# Design review of a nanobody against a Bacillaceae DUF1659 protein

The target was a DUF1659 domain-containing protein from Bacillaceae.

Target sequence: MAQTMVKAMKLRLTYEIGIGEGGKAIFKSKTYGGVVETATADQLFQVGQALASLSNDPLSMLEKNDLYEVIG

Starting nanobody, numbered sequentially along the chain: QWQLVESGGGLVQAGGSLRLSCTASGFTGKIGNSAWYRQTAGNEREWVAFIKRDGSTNYAKSVKGRFTISRDNAKNTVYLQMNSLKPEDTAVYYCATYARDRGSIVYSRYWGQGTPVTVSS

Co-folded model of the target and the binder:
Amino acid sequence: MAQTMVKAMKLRLTYEIGIGEGGKAIFKSKTYGGVVETATADQLFQVGQALASLSNDPLSMLEKNDLYEVIG
Amino acid sequence: QWQLVESGGGLVQAGGSLRLSCTASGFTGKIGNSAWYRQTAGNEREWVAFIKRDGSTNYAKSVKGRFTISRDNAKNTVYLQMNSLKPEDTAVYYCATYARDRGSIVYSRYWGQGTPVTVSS
């Protein structure tokens, strides 16, 4: 019987930091690993908000990145 | 419902100056990074100038030295001072601003309706 098991849980913040050639937005991401399995969406939201407040660049995306392994 | 309102466009002779304003009218938050773009008929919008919340700036080659972008964070307003205007500067000018809306923690880009600028020879 196959199952999935979480291998990694990360929080990724993406910021708009400038405008490059051709007038297209430039983005920079920062990723924080070691997120515990018990972390709630509310906790991730609060952490993301706090981290974004330390930057002068606007936060354009906040993502929870989870990697799963399929095992049998 | 808040909106970006551009003003200051009009008809000016070559060599003249105009100052464009873009205000986040009705917005109770603080606007983020902002930019000016321009568009002529049949073409894509062309980037003109960019200003970060901290005041640092960047310009397209075609306007560097002639245009100055600035901001007044207390008024949620961005300006474009356009000096030494040329007929090639004729376009509809749009401001774009990043802002957070309605409990979001992420910024989205918002556009004004545009203000036309005509530079006659």

Every structure and binding outcome described here came from computation rather than experiment.

Candidate 1. Asn58Thr/Tyr107His was made on the starting design, the initial reference. Framework Asn58 had grazed target Ile19, while CDR3 Tyr107 had rested against target Pro58 and Leu59, sharing a backbone hydrogen bond with Leu59. In summary, the change was predicted to be neutral, and the reference stood. Thr58 remained peripheral. His107 lost the Leu59 packing but kept Pro58 and the backbone bond, which may have mattered more.

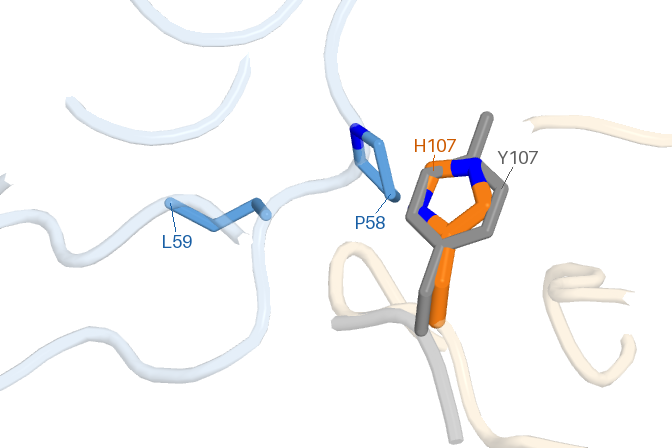
Tyr107His beside target Pro58 and Leu59, with the old side chain gray, the new one orange and target residues blue. Here and below, any dashes link polar atoms that lie close in one sampled model; the text follows the consensus of the predictions, so the two can differ.

Candidate 2. Asp54Thr/Tyr98Arg replaced a CDR2 aspartate that had brushed target Asn56 and a CDR3 tyrosine lying against target Glu16 and Pro58. The predicted effect on binding was strongly positive, and this became the reference. Thr54 settled against Asn56, and Arg98 formed a salt bridge with Glu16. Pairing that acidic side chain with a positive charge plausibly helped, although neither replacement was made alone.

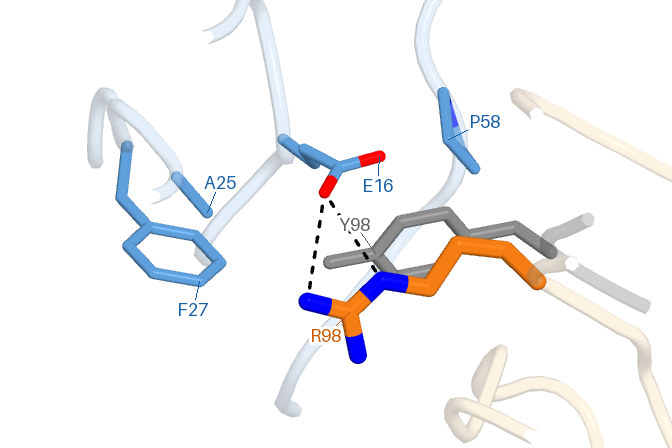
Tyr98Arg with target Glu16, Ala25, Phe27 and Pro58.

Candidate 3. Phe50His/Val106His altered CDR2 Phe50, which had covered target Gly18 and Ile19, and CDR3 Val106, which had spanned target Leu59, Ser60 and Met61. The computed call was far worse, and both were dropped. His50 kept its neighbors, but His106 retained only Ser60. Polar rings probably made poor substitutes for hydrophobic side chains at one or both sites.

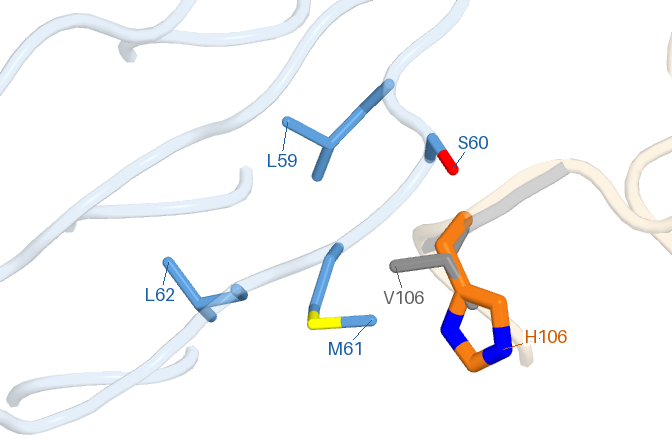
Val106His with target Leu59, Ser60, Met61 and Leu62.

Candidate 4. Asn58Gly/Ile105Trp changed binder Asn58, by then hydrogen-bonded to the target's Ile19 backbone, and CDR3 Ile105, seated among target Phe45, Gly48, Gln49 and Leu59. The pair was predicted to be highly unfavorable for binding and was discarded. The complex could not be modelled reliably, leaving the new contacts unknown. Tryptophan may have been too bulky, and glycine could not supply a side-chain hydrogen bond.

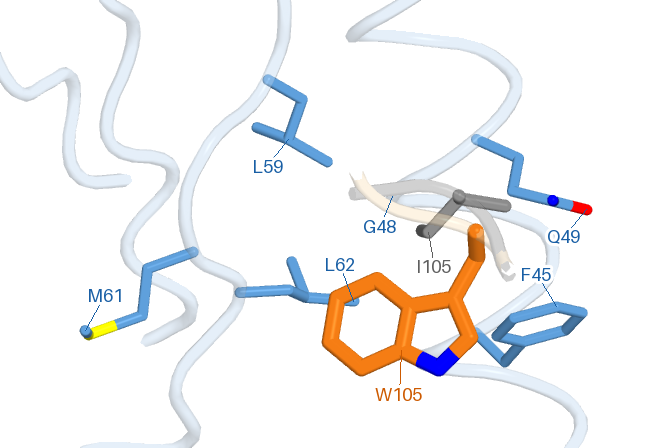
Ile105Trp with target Phe45, Gly48, Gln49 and Leu59.

Candidate 5. Ile105Val/Tyr107Phe shortened the same isoleucine and removed the hydroxyl from the tyrosine over target Pro58 and Leu59. The prediction amounted to a neutral change, leaving the reference in place. Val105 reached only target Phe45 and Gln49, while Phe107 preserved the tyrosine's contacts, suggesting that the hydroxyl was dispensable.

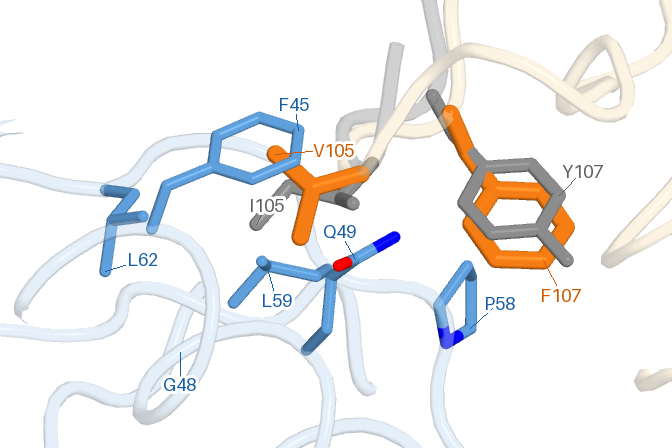
Ile105Val/Tyr107Phe with target Phe45, Gln49, Pro58 and Leu59.

Candidate 6. Gly103Glu/Tyr107Arg put charges into CDR3, where the glycine had skirted target Phe45 and the tyrosine had covered target Pro58 and Leu59. The modelled effect on binding was negative, and neither was kept. Glu103 made only glancing contact. Arg107 held the backbone bond but lost the Leu59 packing, while binder Asn33 and Tyr37 lost hydrogen bonds to the target. A flexible, charged chain may have suited this nonpolar patch less well than a ring.

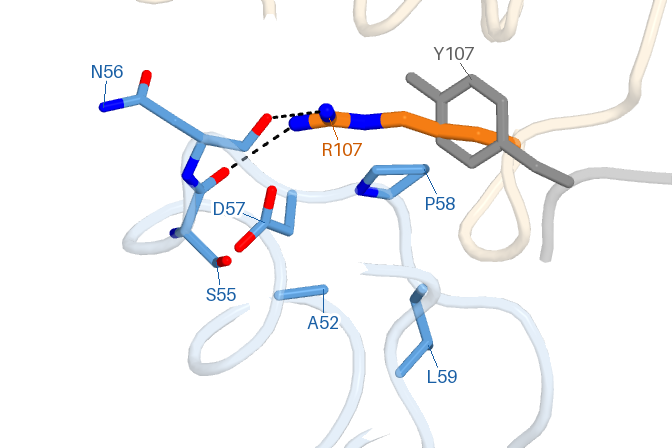
Tyr107Arg with target Ala52, Asp57, Pro58 and Leu59.

Candidate 7. Val106Phe/Tyr107His changed adjacent binder residues that together had followed the target from Pro58 to Met61. The predicted call was much worse, so the reference remained. Phe106 reached target Leu62 as well, but His107 lost the backbone bond to Leu59. Since histidine had kept that bond in candidate 1, the bulky phenylalanine may have pushed the loop away.

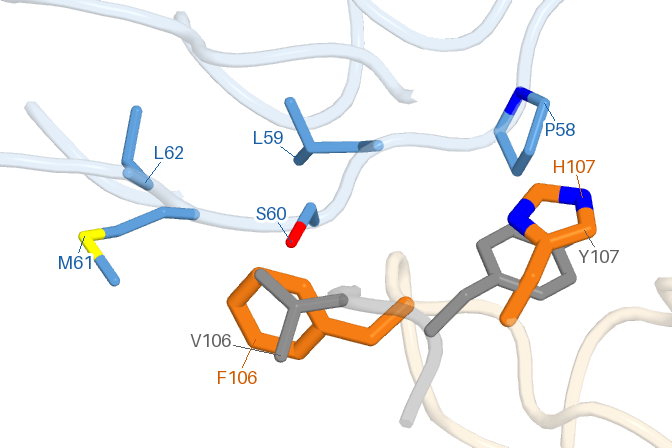
Val106Phe/Tyr107His along target Pro58 through Leu62.

Candidate 8. Phe50Val/Ile105Leu removed the ring over target Gly18 and Ile19 and reshaped the side chain facing target Phe45, Gly48, Gln49 and Leu59. The combination was computed to be very unfavorable for binding and was set aside. Leu105 kept the isoleucine's contacts, whereas Val50 lost Gly18, making the missing ring the likelier cause.

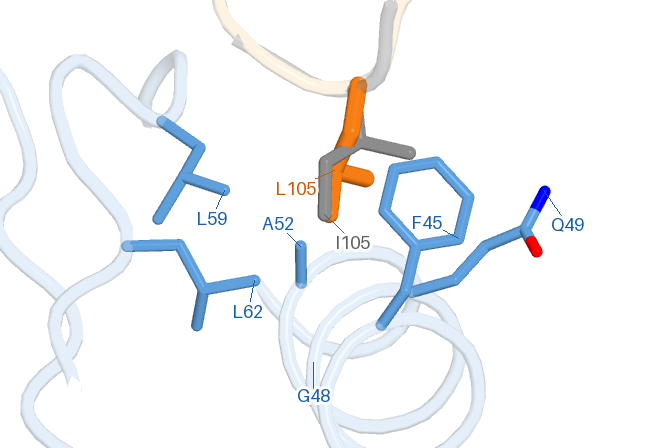
Ile105Leu with target Phe45, Gly48, Gln49 and Leu59.

Candidate 9. Gly32Tyr added a side chain at a CDR1 position that had made no consistent contact with the target. In summary, this was a predicted improvement, and it joined the reference. Tyr32 lay against target Pro58, as binder Arg98 now did, and binder Asn33 gained a hydrogen bond to the target's Glu16 backbone. Aromatic rings pack well against proline, which probably explained the gain.

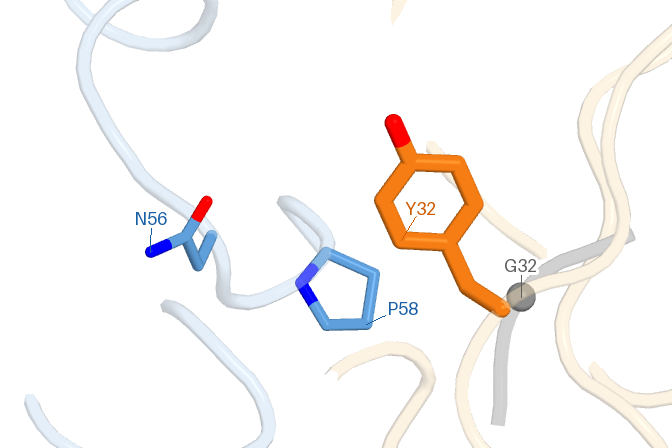
Gly32Tyr with target Asn56 and Pro58.

Candidate 10. Arg100Tyr/Tyr107Arg exchanged a CDR3 arginine at the edge of target Gln49 and the tyrosine over target Pro58 and Leu59. The expected effect on binding was negative, and the reference was unchanged. Tyr100 stayed marginal. Arg107 again lost the Leu59 packing, and binder Val106 came off target Leu59 and Met61, reinforcing the suspicion that arginine fitted poorly at 107.

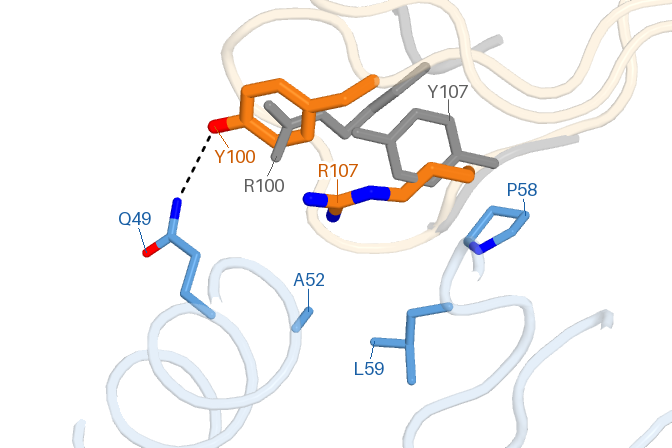
Arg100Tyr/Tyr107Arg with target Gln49, Ala52, Pro58 and Leu59.

Candidate 11. Thr54Asn/Tyr107His replaced the threonine against target Asn56 and the tyrosine against target Pro58 and Leu59. The computed call was no real difference, and neither was adopted. Asn54 only brushed Asn56, while His107 kept the tyrosine's contacts and added a hydrogen bond to the Leu59 backbone. Small gains and losses may have cancelled.

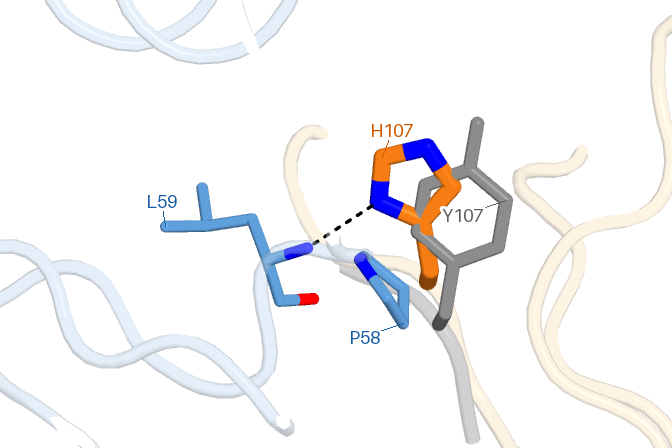
Tyr107His with target Pro58 and Leu59.

Candidate 12. Phe50Ile/Arg98Lys altered the ring over target Gly18 and Ile19 and the arginine that had paired with target Glu16 and touched Pro58. This was predicted to be strongly unfavorable for binding and was not retained. Ile50 lost Gly18, as valine had. Lys98 kept the salt bridge and bonded to target Ser60 but gave up the arginine's packing. Conserving hydrophobicity and charge was apparently insufficient without the original shapes.

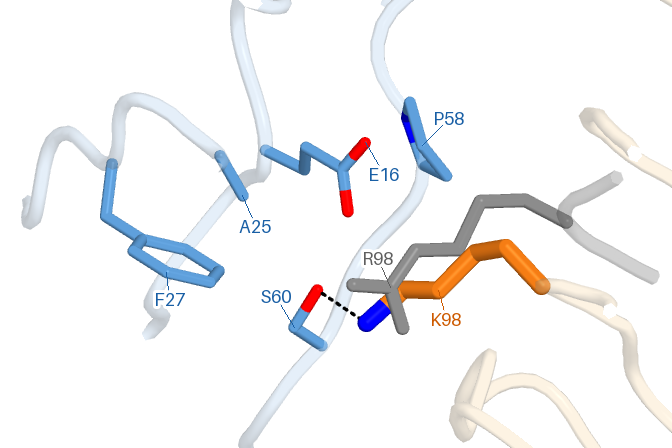
Arg98Lys with target Glu16, Pro58 and Ser60.

Candidate 13. Lys52Tyr/Arg98His replaced two salt-bridging residues: CDR2 Lys52 had paired with target Asp57, and Arg98 with target Glu16. The lysine had also touched target Ile17 and bonded to its backbone. Overall, the prediction was a large setback, and the reference held. No dependable binding arrangement emerged, so the loss of charge pairing remained only a plausible explanation.

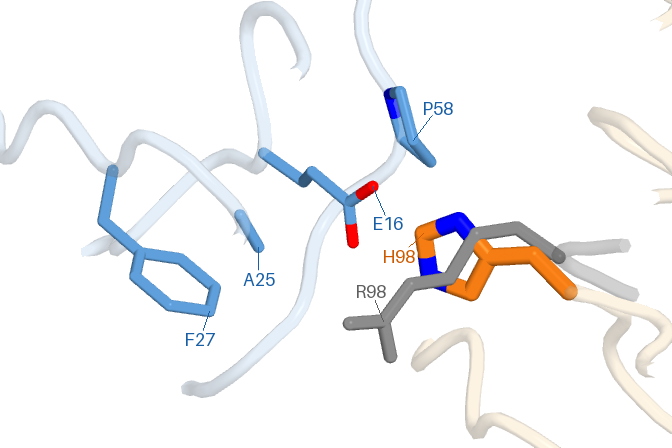
Arg98His with target Glu16, Ala25, Phe27 and Pro58.

Candidate 14. Arg98Gly alone removed the side chain that had engaged target Glu16 and Pro58. Its predicted effect on binding was negative, so arginine stayed. Gly98 made no lasting contact, and binder Asn33 lost its hydrogen bonds to Glu16. This isolated a contribution from Arg98, probably combining its salt bridge with support for nearby contacts.

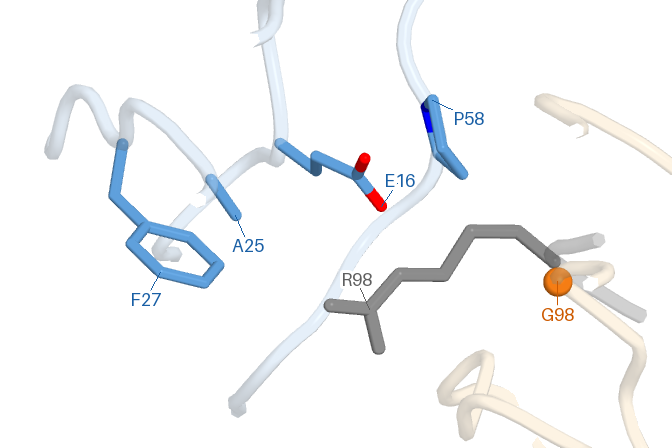
Arg98Gly with target Glu16, Ala25, Phe27 and Pro58.

Candidate 15. Ile105Leu/Tyr107His revisited the isoleucine among target Phe45, Gly48, Gln49 and Leu59 and the tyrosine over target Pro58 and Leu59. The modelled call was better, and both entered the reference. Leu105 extended to target Leu62, His107 added a hydrogen bond to the Leu59 backbone, and the backbone of binder Ser104 bonded to Gln49. These gains apparently outweighed losses elsewhere, including binder Lys52's bond to target Ile17. Histidine's earlier neutral pairings hinted that leucine mattered, without proving it.

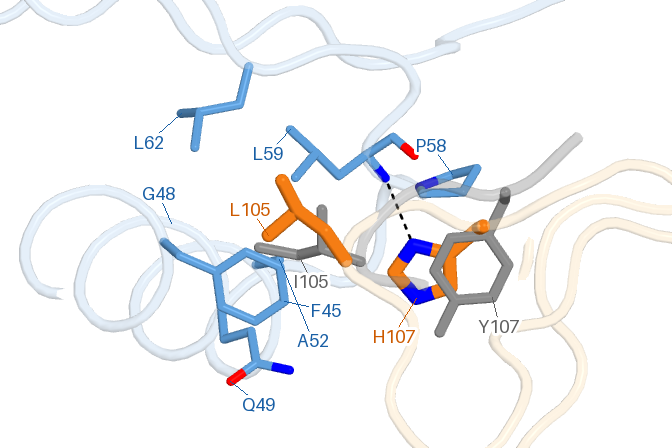
Ile105Leu/Tyr107His with target Phe45, Gln49, Pro58, Leu59 and Leu62.

Candidate 16. Lys52Leu/Gly103Lys changed the lysine that had touched target Ile17 and paired with Asp57, along with the glycine bordering target Phe45 and Gln49. The pair was predicted to be unfavorable for binding and was dropped. Leu52 merely grazed target Ile17 and Gly18, and Lys103 stayed peripheral, so the lost salt bridge and packing were the likely cost.

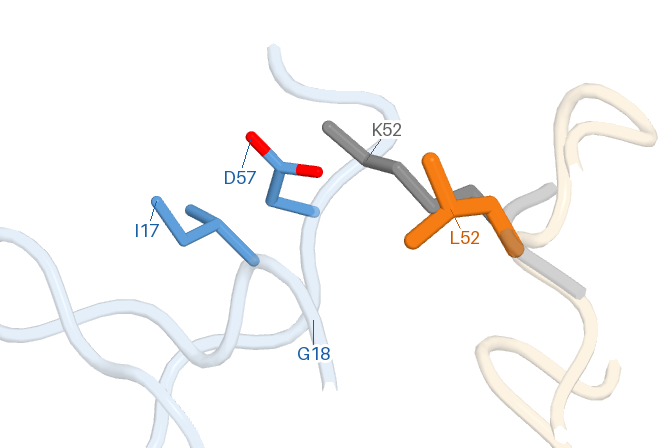
Lys52Leu with target Ile17, Gly18 and Asp57.

The best design was candidate 15, carrying Gly32Tyr/Asp54Thr/Tyr98Arg/Ile105Leu/Tyr107His. It was predicted to bind far better than the start, with moderate confidence in its modelled interface.

Final nanobody: QWQLVESGGGLVQAGGSLRLSCTASGFTGKIYNSAWYRQTAGNEREWVAFIKRTGSTNYAKSVKGRFTISRDNAKNTVYLQMNSLKPEDTAVYYCATRARDRGSLVHSRYWGQGTPVTVSS

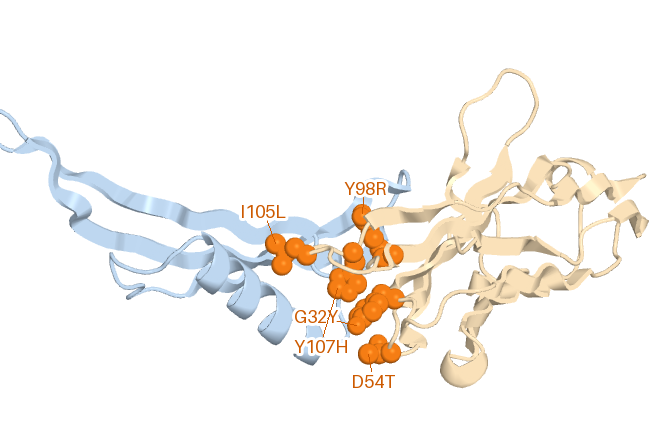
The final complex, with the target pale blue, the binder pale orange and side chains that differ from the start as orange spheres.

The predictions favored a binder with positive charges facing the target's acids: Arg98 opposite Glu16 and Lys52 opposite Asp57. Binder Asn33 and Arg109 also engaged Glu16 in the final model. Aromatic rings were preferred at binder position 32, against target Pro58, and at position 50, where phenylalanine covered target Gly18 and Ile19 alongside framework Trp47. In CDR3, the favored pattern was a medium aliphatic residue at 105, leucine in the best design, followed by valine at 106 and histidine, tyrosine or phenylalanine at 107, with the backbone bond to target Leu59 intact.

The predictions argued against giving up binder Arg98, Lys52 or Phe50, and against tryptophan at 105, rings at 106 or arginine at 107. Apart from the loss of Arg98, those warnings rested on paired replacements, so the part played by each residue remained an inference.